The target is a phosphopantetheine-binding protein from Streptomyces gilvifuscus. Its binding site is a mostly helical surface bordered by loops, and the binder is an 89-residue minibinder.

Target sequence: VFDSADAATQPGTEAEQLIADIWSEVLDLPGLDIHTNFFALGGHSLLATRIVSRLRAALNTDIPLALIFDNPTIHTMAIALEELLLETVAEPTAADGASIERTPS

Starting binder sequence: PSESEVVVDIEIVQDKNGRYRMGLPLENVPPKIAERLFKIFDRYAPRILRGVTRLMEDGFDDALFEKVEKDYLALMRELMEAVREGFAQ

Here is the predicted structure of the unmutated complex.
Amino acid sequence: VFDSADAATQPGTEAEQLIADIWSEVLDLPGLDIHTNFFALGGHSLLATRIVSRLRAALNTDIPLALIFDNPTIHTMAIALEELLLETVAEPTAADGASIERTPS
Amino acid sequence: PSESEVVVDIEIVQDKNGRYRMGLPLENVPPKIAERLFKIFDRYAPRILRGVTRLMEDGFDDALFEKVEKDYLALMRELMEAVREGFAQ
């Protein structure tokens, strides 16, 4: 084990900074460590929807809710976000509204 | 199992087809208590899920979020109370 939790690791990329800002506002917590799990900070599934919605608005991109559940730290979420954005930029398609279909039968 | 081993969680997930679903995963919950938890969950879940779906599909609305959050927290409170009542004999 190389790194300890007694020193907060600050965001080092633009994606990490954006995600950290959104998490801080939604959770009302300053100075977040990029390796701390969202759910350990008092996050829950409903707050996760708020995070993803803020991220969608900031990036005008249909960010999936799974992004935070599969990548529950700022660091891992930033990596996944960057990969998603590279896919959209590498294919010159206009962003269009992909709607999520309703609902159980 | 004892109360300290109980895990009660509320899931809000998006499936592979993009649809939102809610679940109540339980661990170490005796069947009698679990039945009560699912009844409580079923009273709240459809309303919460409709609100989440609107928030995610129709653009995020802070006033709607606050209403959904109130229901979510009420659900959590009732579930925790039911667990404690179930173990209190």

The site combines hydrophobic residues (Leu46, Val52, Leu65, Phe69), polar ones (His44, Ser45, Thr49, Ser53) and the positively charged Arg50 and Arg56. All structures and binding effects described here are computed, not measured. Substitutions always refer to the binder, and each design is built on and compared with the baseline, the best sequence up to that point.

## Design 1

The p.Glu57Thr + p.Tyr72Trp variant is predicted to bind more tightly than the starting binder. In helix 2, Trp72 lies against target His44 and Leu46 as tyrosine did, perhaps covering them better with its larger ring. Position 57 makes no lasting contact. The pose shifts, and binder Ile12 gains a backbone hydrogen bond to target Ser45 and packing against Thr49. Both substitutions carry forward.

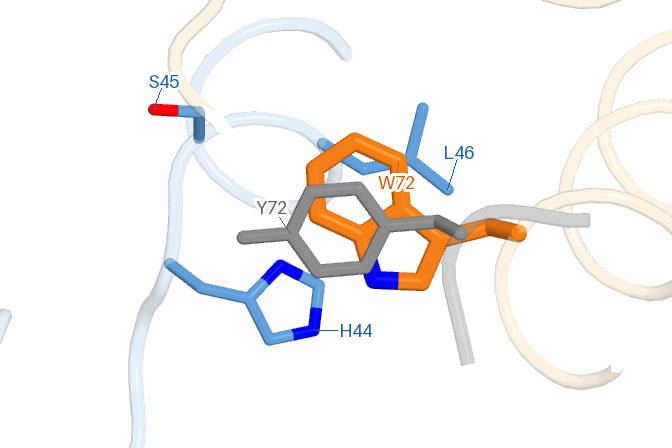
p.Tyr72Trp beside target His44, Ser45 and Leu46, with the old side chain gray, the new one orange and target residues blue. Each close-up shows one of several predicted models, with close polar atoms joined by dashes; the description keeps to bonds found in a majority of the models.

## Design 2

After p.Ile10Tyr + p.Phe65Ile, predicted affinity is far lower. No reliable pose emerges, so the new contacts are unknown. Loop residue Ile10 only grazed target Ser45, whereas Phe65 in helix 2 rested against target Leu46 and Arg50, making loss of that ring a plausible cause.

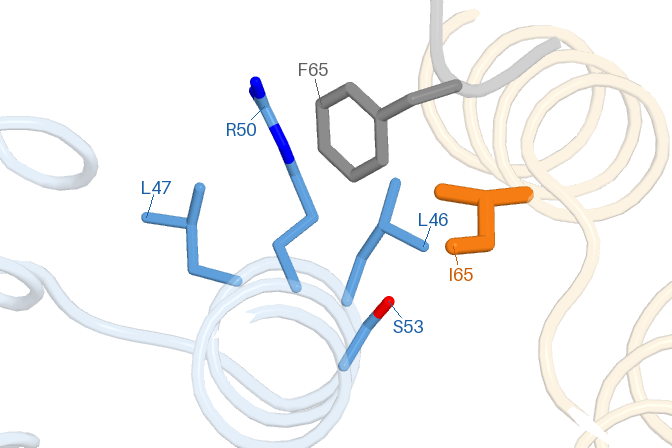
p.Phe65Ile with target Leu46, Leu47, Arg50 and Ser53.

## Design 3

p.Gln14Glu + p.Leu73Asn is expected to improve binding. Gln14, in strand 1, scarcely reached the target. In a shifted pose, Glu14 forms a salt bridge with target Arg56, hydrogen-bonds to the backbone of Leu65 and packs against that residue. Position 73 stays off the interface, so the new charge pair is the likelier contributor. Both substitutions join the baseline.

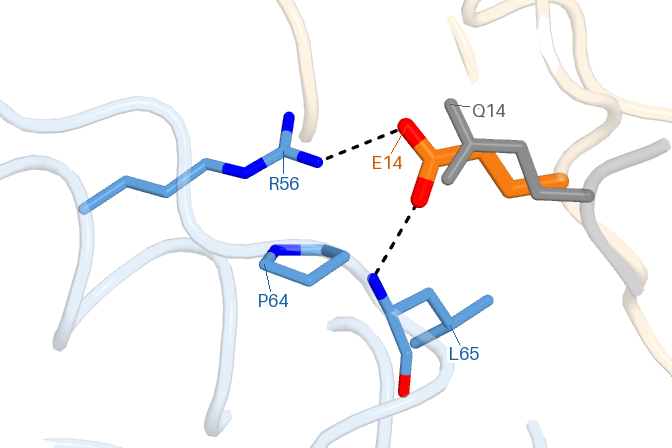
p.Gln14Glu with target Arg56, Pro64 and Leu65.

## Design 4

In the computational screen, p.Glu3Ile + p.Glu11Arg + p.Asp58Glu + p.Met76Ser is predicted to strengthen binding. Glu11, in strand 1, only brushed target Ser45, while Arg11 lays its long side chain against target Phe69. The other changed positions make no steady contact, and binder Phe60 trades target Arg54 for Ser53. No substitution can be credited individually, and all are retained.

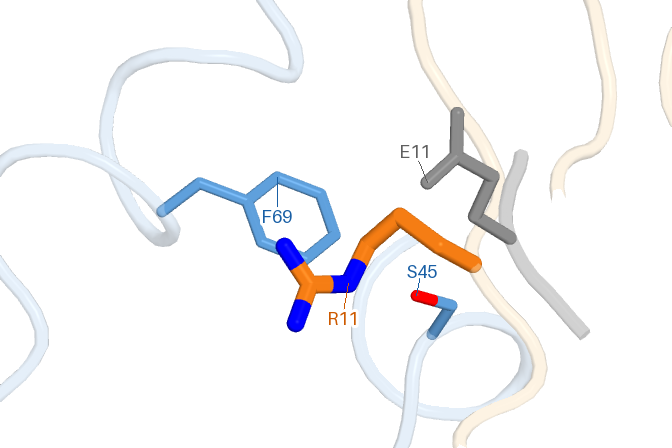
p.Glu11Arg with target Ser45 and Phe69.

## Design 5

The p.Glu14Phe + p.Met56Tyr variant is predicted to bind far less tightly than the baseline. Phe14 meets target Leu65, Ala66 and Phe69 but forfeits the salt bridge and hydrogen bond. In helix 1, Tyr56 leaves methionine's partners, target Thr49 and Val52, for target Arg56, Asp62 through Leu65, and Ala95. The pose shifts, and binder Arg11 and Ile12 lose packing. The many new contacts apparently fail to compensate.

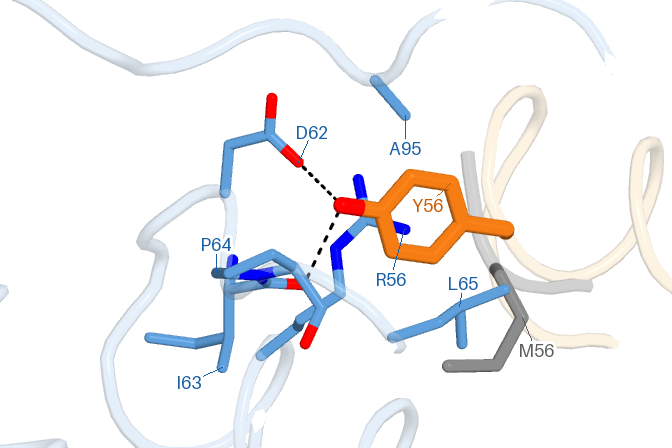
p.Met56Tyr with target Arg56, Asp62 through Leu65, and Ala95, the old binder superimposed on the new pose.

## Design 6

After p.Glu14Tyr + p.Phe60Tyr, computed affinity falls sharply. Tyr14 keeps none of glutamate's contacts. Loop residue 60, previously against target Arg50 and Ser53, now hydrogen-bonds to Arg50 and packs with Arg50 and Arg54. The lost anchor at position 14 may outweigh that bond, although the added hydroxyl could itself be unfavorable.

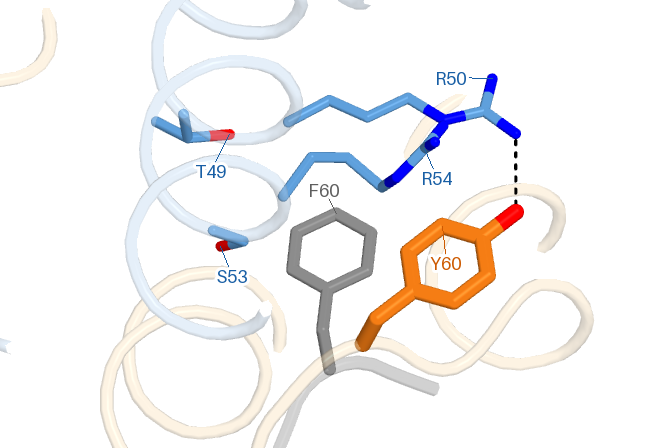
p.Phe60Tyr with target Thr49, Arg50, Ser53 and Arg54.

## Design 7

p.Ile12Leu + p.Glu14Trp is expected to weaken binding greatly. In strand 1, Leu12 keeps its contacts with target Ser45 but loses Leu46, Thr49 and Leu65, suggesting that isoleucine's branching fits better. Trp14 touches only target Ala66, without a salt bridge. Binder Tyr20 also loses its hydrogen bond to target Arg56, and binder Arg11 leaves target Phe69.

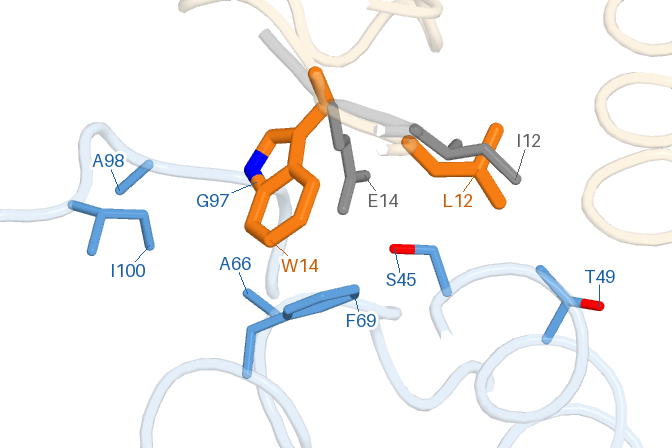
p.Ile12Leu + p.Glu14Trp with target Ser45, Thr49, Ala66 and Phe69, the old binder superimposed on the new pose.

## Design 8

The screen predicts that p.Asp62Gly + p.Trp72Thr severely weakens binding. The complex cannot be modelled with confidence. Glycine removes the helix 2 carboxylate that paired with target Arg50, and threonine removes the ring that covered target His44, Ser45 and Leu46. Either loss could be responsible.

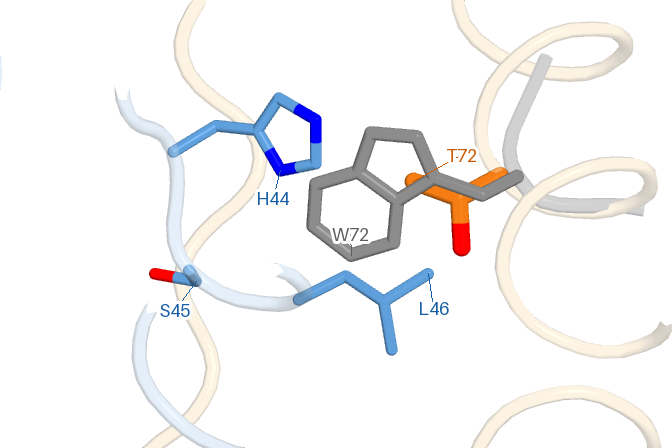
p.Trp72Thr with target His44, Ser45 and Leu46, the variant superimposed on the earlier pose.

## Design 9

The p.Val52Leu + p.Phe60Leu + p.Asp62Asn + p.Phe65His variant is expected to bind less tightly than the baseline. Position 52, in helix 1, remains marginal. Leu60 lets go of target Arg50 and Ser53, and neutral Asn62 loses the salt bridge. His65 hydrogen-bonds to target Arg50 but no longer covers Leu46. Smaller or more polar side chains seem to leave this patch underpacked.

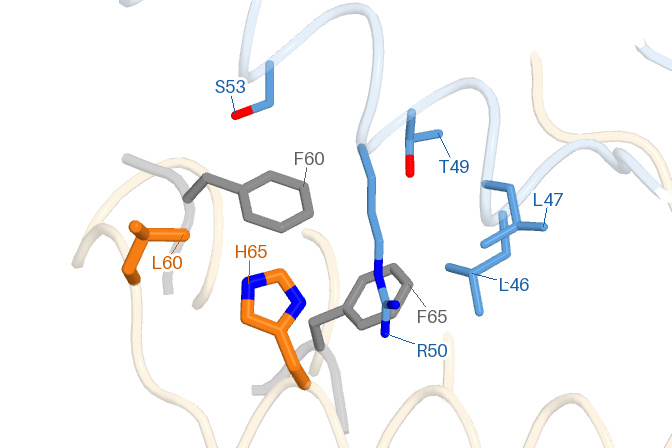
p.Phe65His and p.Phe60Leu with target Leu46, Leu47, Thr49, Arg50 and Ser53.

## Design 10

After p.Arg11Phe + p.Phe65Val, modelled affinity is much lower. Phe11 leaves target Phe69 and merely skims Ser45. Val65 retains target Arg50 but not Leu46, presumably for lack of reach. Binder Phe60 and Asp62 also lose their hold on target Arg50, despite new contacts from binder Leu55 and Met56.

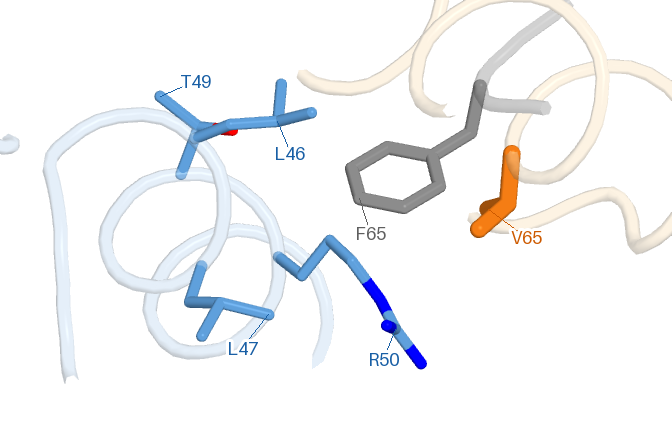
p.Phe65Val with target Leu46, Leu47, Thr49 and Arg50.

## Design 11

p.Glu14Val + p.Met56Lys is expected to reduce binding substantially. Val14 still touches target Leu65, but its side chain cannot make glutamate's polar bonds. Lys56 moves from target Thr49 and Val52 to the like-charged target Arg56. That arginine thus loses an acidic partner and gains a basic neighbor, though the effects cannot be separated.

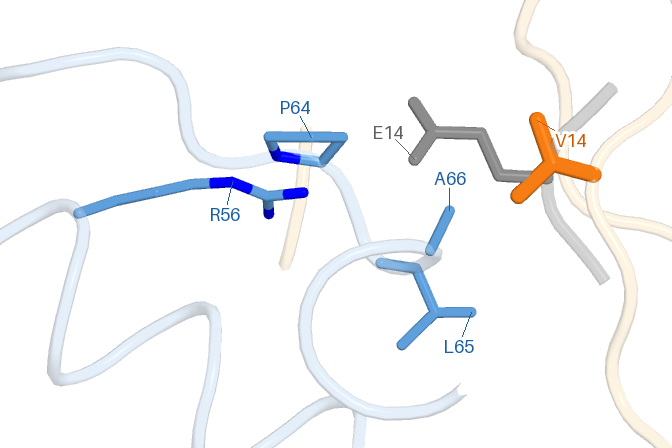
p.Glu14Val with target Arg56, Pro64, Leu65 and Ala66.

## Design 12

In the screen, p.Arg11His + p.Val68Phe is predicted to weaken binding markedly. His11 gives up target Phe69. In helix 2, Phe68 has only slight contact with target Leu46, against which valine sat well. The pose shifts and binder Asp62 pairs with target Arg54, suggesting that the ring may be too bulky for valine's place.

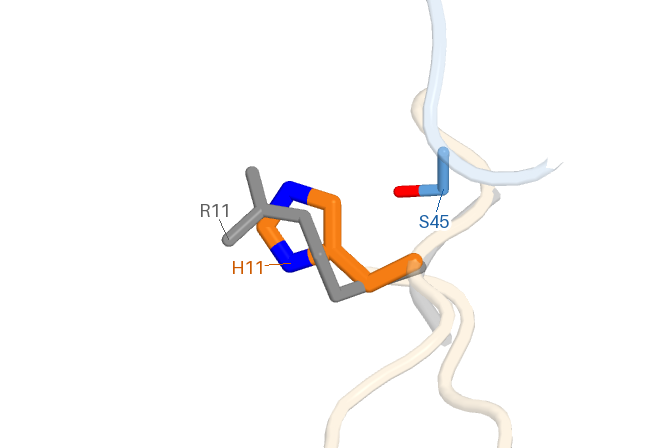
p.Arg11His with target Ser45, the old binder superimposed on the new pose.

## Design 13

The p.Ile12Ala + p.Phe65Met variant is predicted to bind much more weakly than the baseline. No dependable pose is obtained. Alanine strips away most of a side chain that met target Ser45, Leu46, Thr49 and Leu65, while methionine replaces the ring beside Leu46 and Arg50. Together they probably erode the hydrophobic center of the interface.

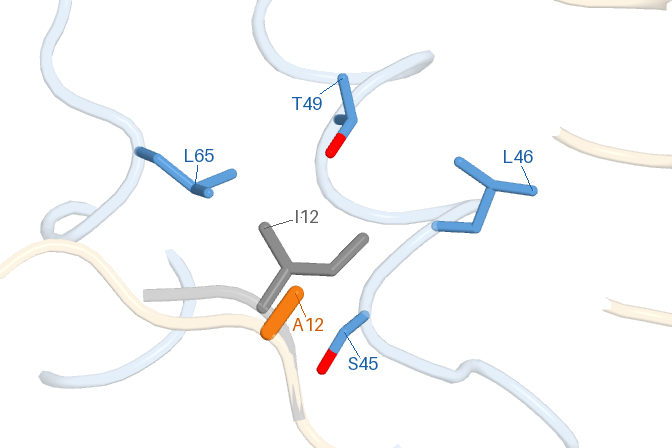
p.Ile12Ala with target Ser45, Leu46, Thr49 and Leu65.

## Design 14

After p.Arg50Ala + p.Phe60Trp, predicted affinity is higher. Binder position 50, in helix 1, has no steady contact before or after. Trp60 keeps phenylalanine's packing against target Arg50 and Ser53 and extends it to Thr49, plausibly through its broader ring. Binder Asp62 loses its salt bridge with target Arg50, which therefore appears dispensable. Both substitutions enter the baseline.

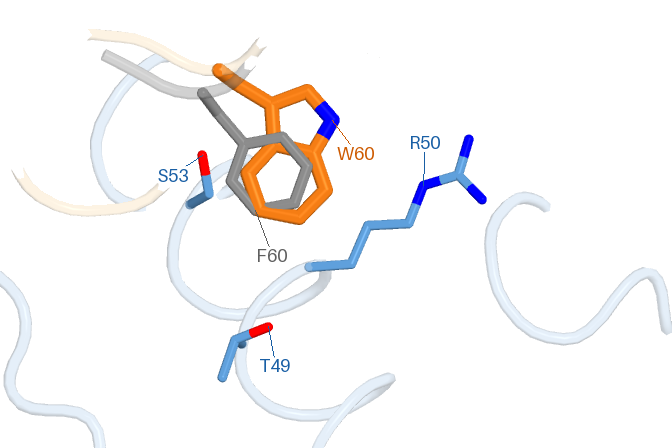
p.Phe60Trp with target Thr49, Arg50 and Ser53.

## Design 15

p.Glu14Thr + p.Trp72Thr is expected to weaken binding severely. Thr14 has no stable contact with target Arg56 or Leu65. Thr72 hardly reaches target Leu46 and loses His44 and Ser45. Threonine seems too short at both positions.

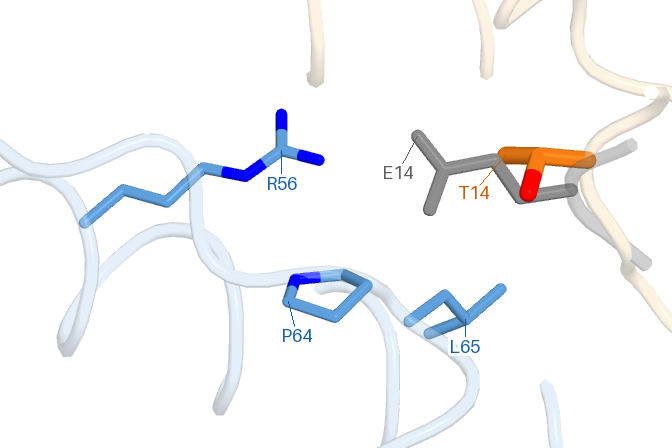
p.Glu14Thr with target Arg56, Pro64 and Leu65.

## Design 16

The screen predicts far weaker binding for p.Glu14Gln + p.Tyr20Ile + p.Asp62Glu + p.Phe65Tyr. Gln14 reduces the salt bridge with target Arg56 to a hydrogen bond. In strand 2, Ile20 loses tyrosine's hydrogen bond to that arginine and its packing against target Leu65. Glu62 restores the salt bridge to target Arg50, and Tyr65 preserves phenylalanine's contacts, so the visible losses center on target Arg56 and Leu65.

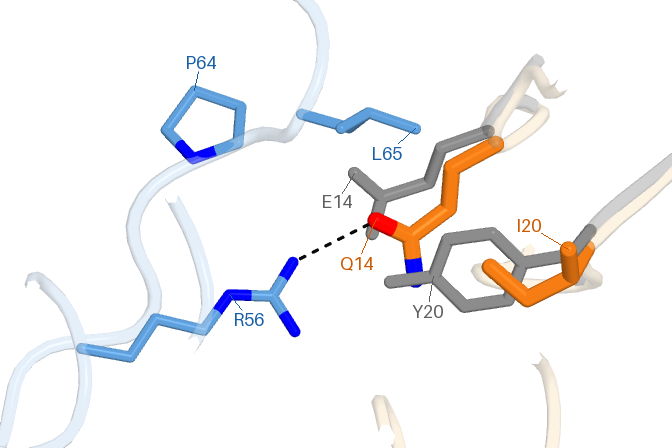
p.Glu14Gln + p.Tyr20Ile with target Arg56, Pro64 and Leu65.

## Design 17

The p.Arg11Tyr + p.Trp60Tyr variant is expected to bind far less tightly than the baseline. Tyr11 loses target Phe69. Tyr60 again hydrogen-bonds to target Arg50, and exchanges Thr49 for Arg54. The pose shifts, breaking the binder's Glu14 salt bridge and parting its Val68 from target Leu46, which may account for the decline.

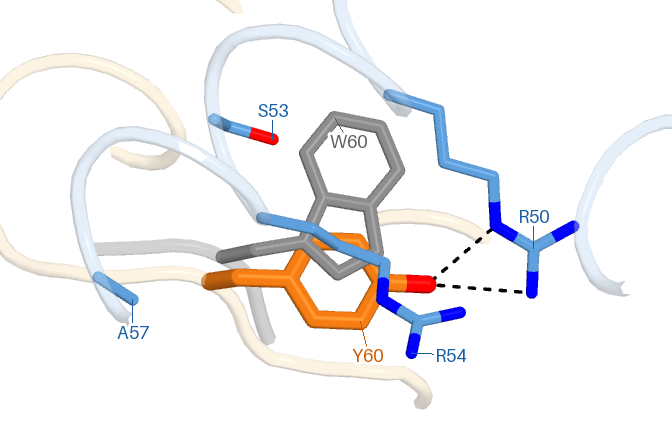
p.Trp60Tyr with target Arg50, Ser53, Arg54 and Ala57, the old binder superimposed on the new pose.

## Design 18

After p.Arg11Ala + p.Met56Arg, predicted affinity is about the same. Ala11 loses target Phe69. In a shifted pose, binder Arg56 leaves target Thr49 and Val52, approaches the like-charged target Arg56 and forms a salt bridge with target Asp62, which may offset the losses. Neither the Phe69 contact nor methionine appears essential. The baseline is unchanged.

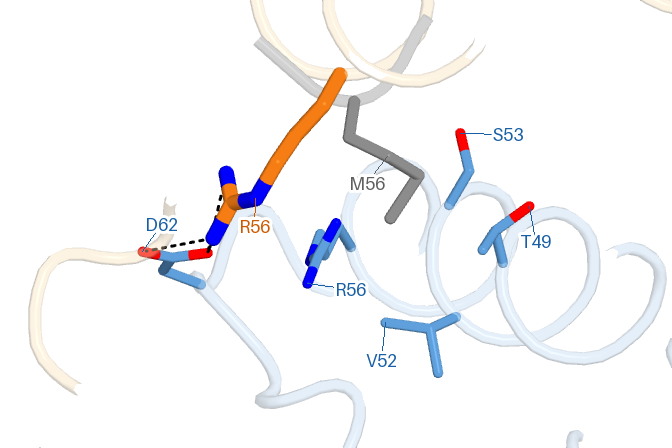
p.Met56Arg with target Thr49, Val52, Ser53, Arg56 and Asp62.

## Design 19

p.Glu14Asp + p.Phe65Trp is expected to weaken binding. Asp14 hydrogen-bonds to the backbone of target Leu65 and Ala66 but forms no salt bridge with Arg56, probably because it is shorter than glutamate. Trp65 adds target Leu47 to phenylalanine's contacts, while binder Trp60 loses target Thr49.

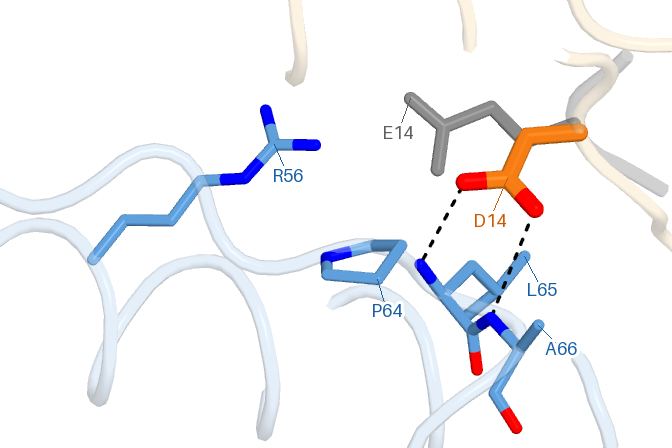
p.Glu14Asp with target Arg56, Pro64, Leu65 and Ala66.

## Final design and target preferences

Design 14 is the best overall, with a confidently modelled interface and far stronger predicted binding than the starting binder. It combines the substitutions of designs 1, 3, 4 and 14.

Final binder sequence: PSISEVVVDIRIVEDKNGRYRMGLPLENVPPKIAERLFKIFDRYAPRILAGVTRLMTEGWDDALFEKVEKDWNALSRELMEAVREGFAQ

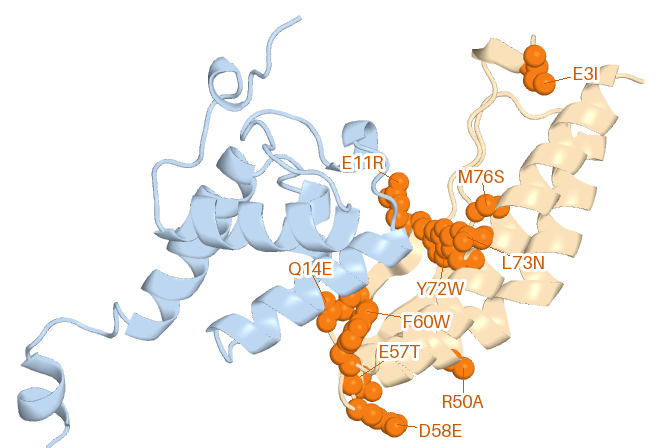
The final complex, with the target pale blue, the binder pale orange and side chains that differ from the start as orange spheres.

Because substitutions always come in groups, preferences at individual positions are inferences. The predictions favor hydrophobic coverage of target Leu46 by binder Ile12, Phe65, a compact Val68 and a large Trp72, with Glu69 alongside and Ile12 also making a backbone hydrogen bond to target Ser45. They favor a broad ring, Trp60, across target Thr49, Arg50 and Ser53. At target Arg56 and Leu65, they favor the charge and reach of binder Glu14, supported by Tyr20.

Binder Arg11 and Met56 contribute packing but can be replaced together by alanine and arginine, and the salt bridge from binder Asp62 appears optional. The predictions argue against replacing Glu14, Ile12 or Phe65, shrinking Trp72, enlarging Val68, or placing tyrosine at 60 or an aromatic residue at 11, especially where a new contact comes at the cost of the established ones.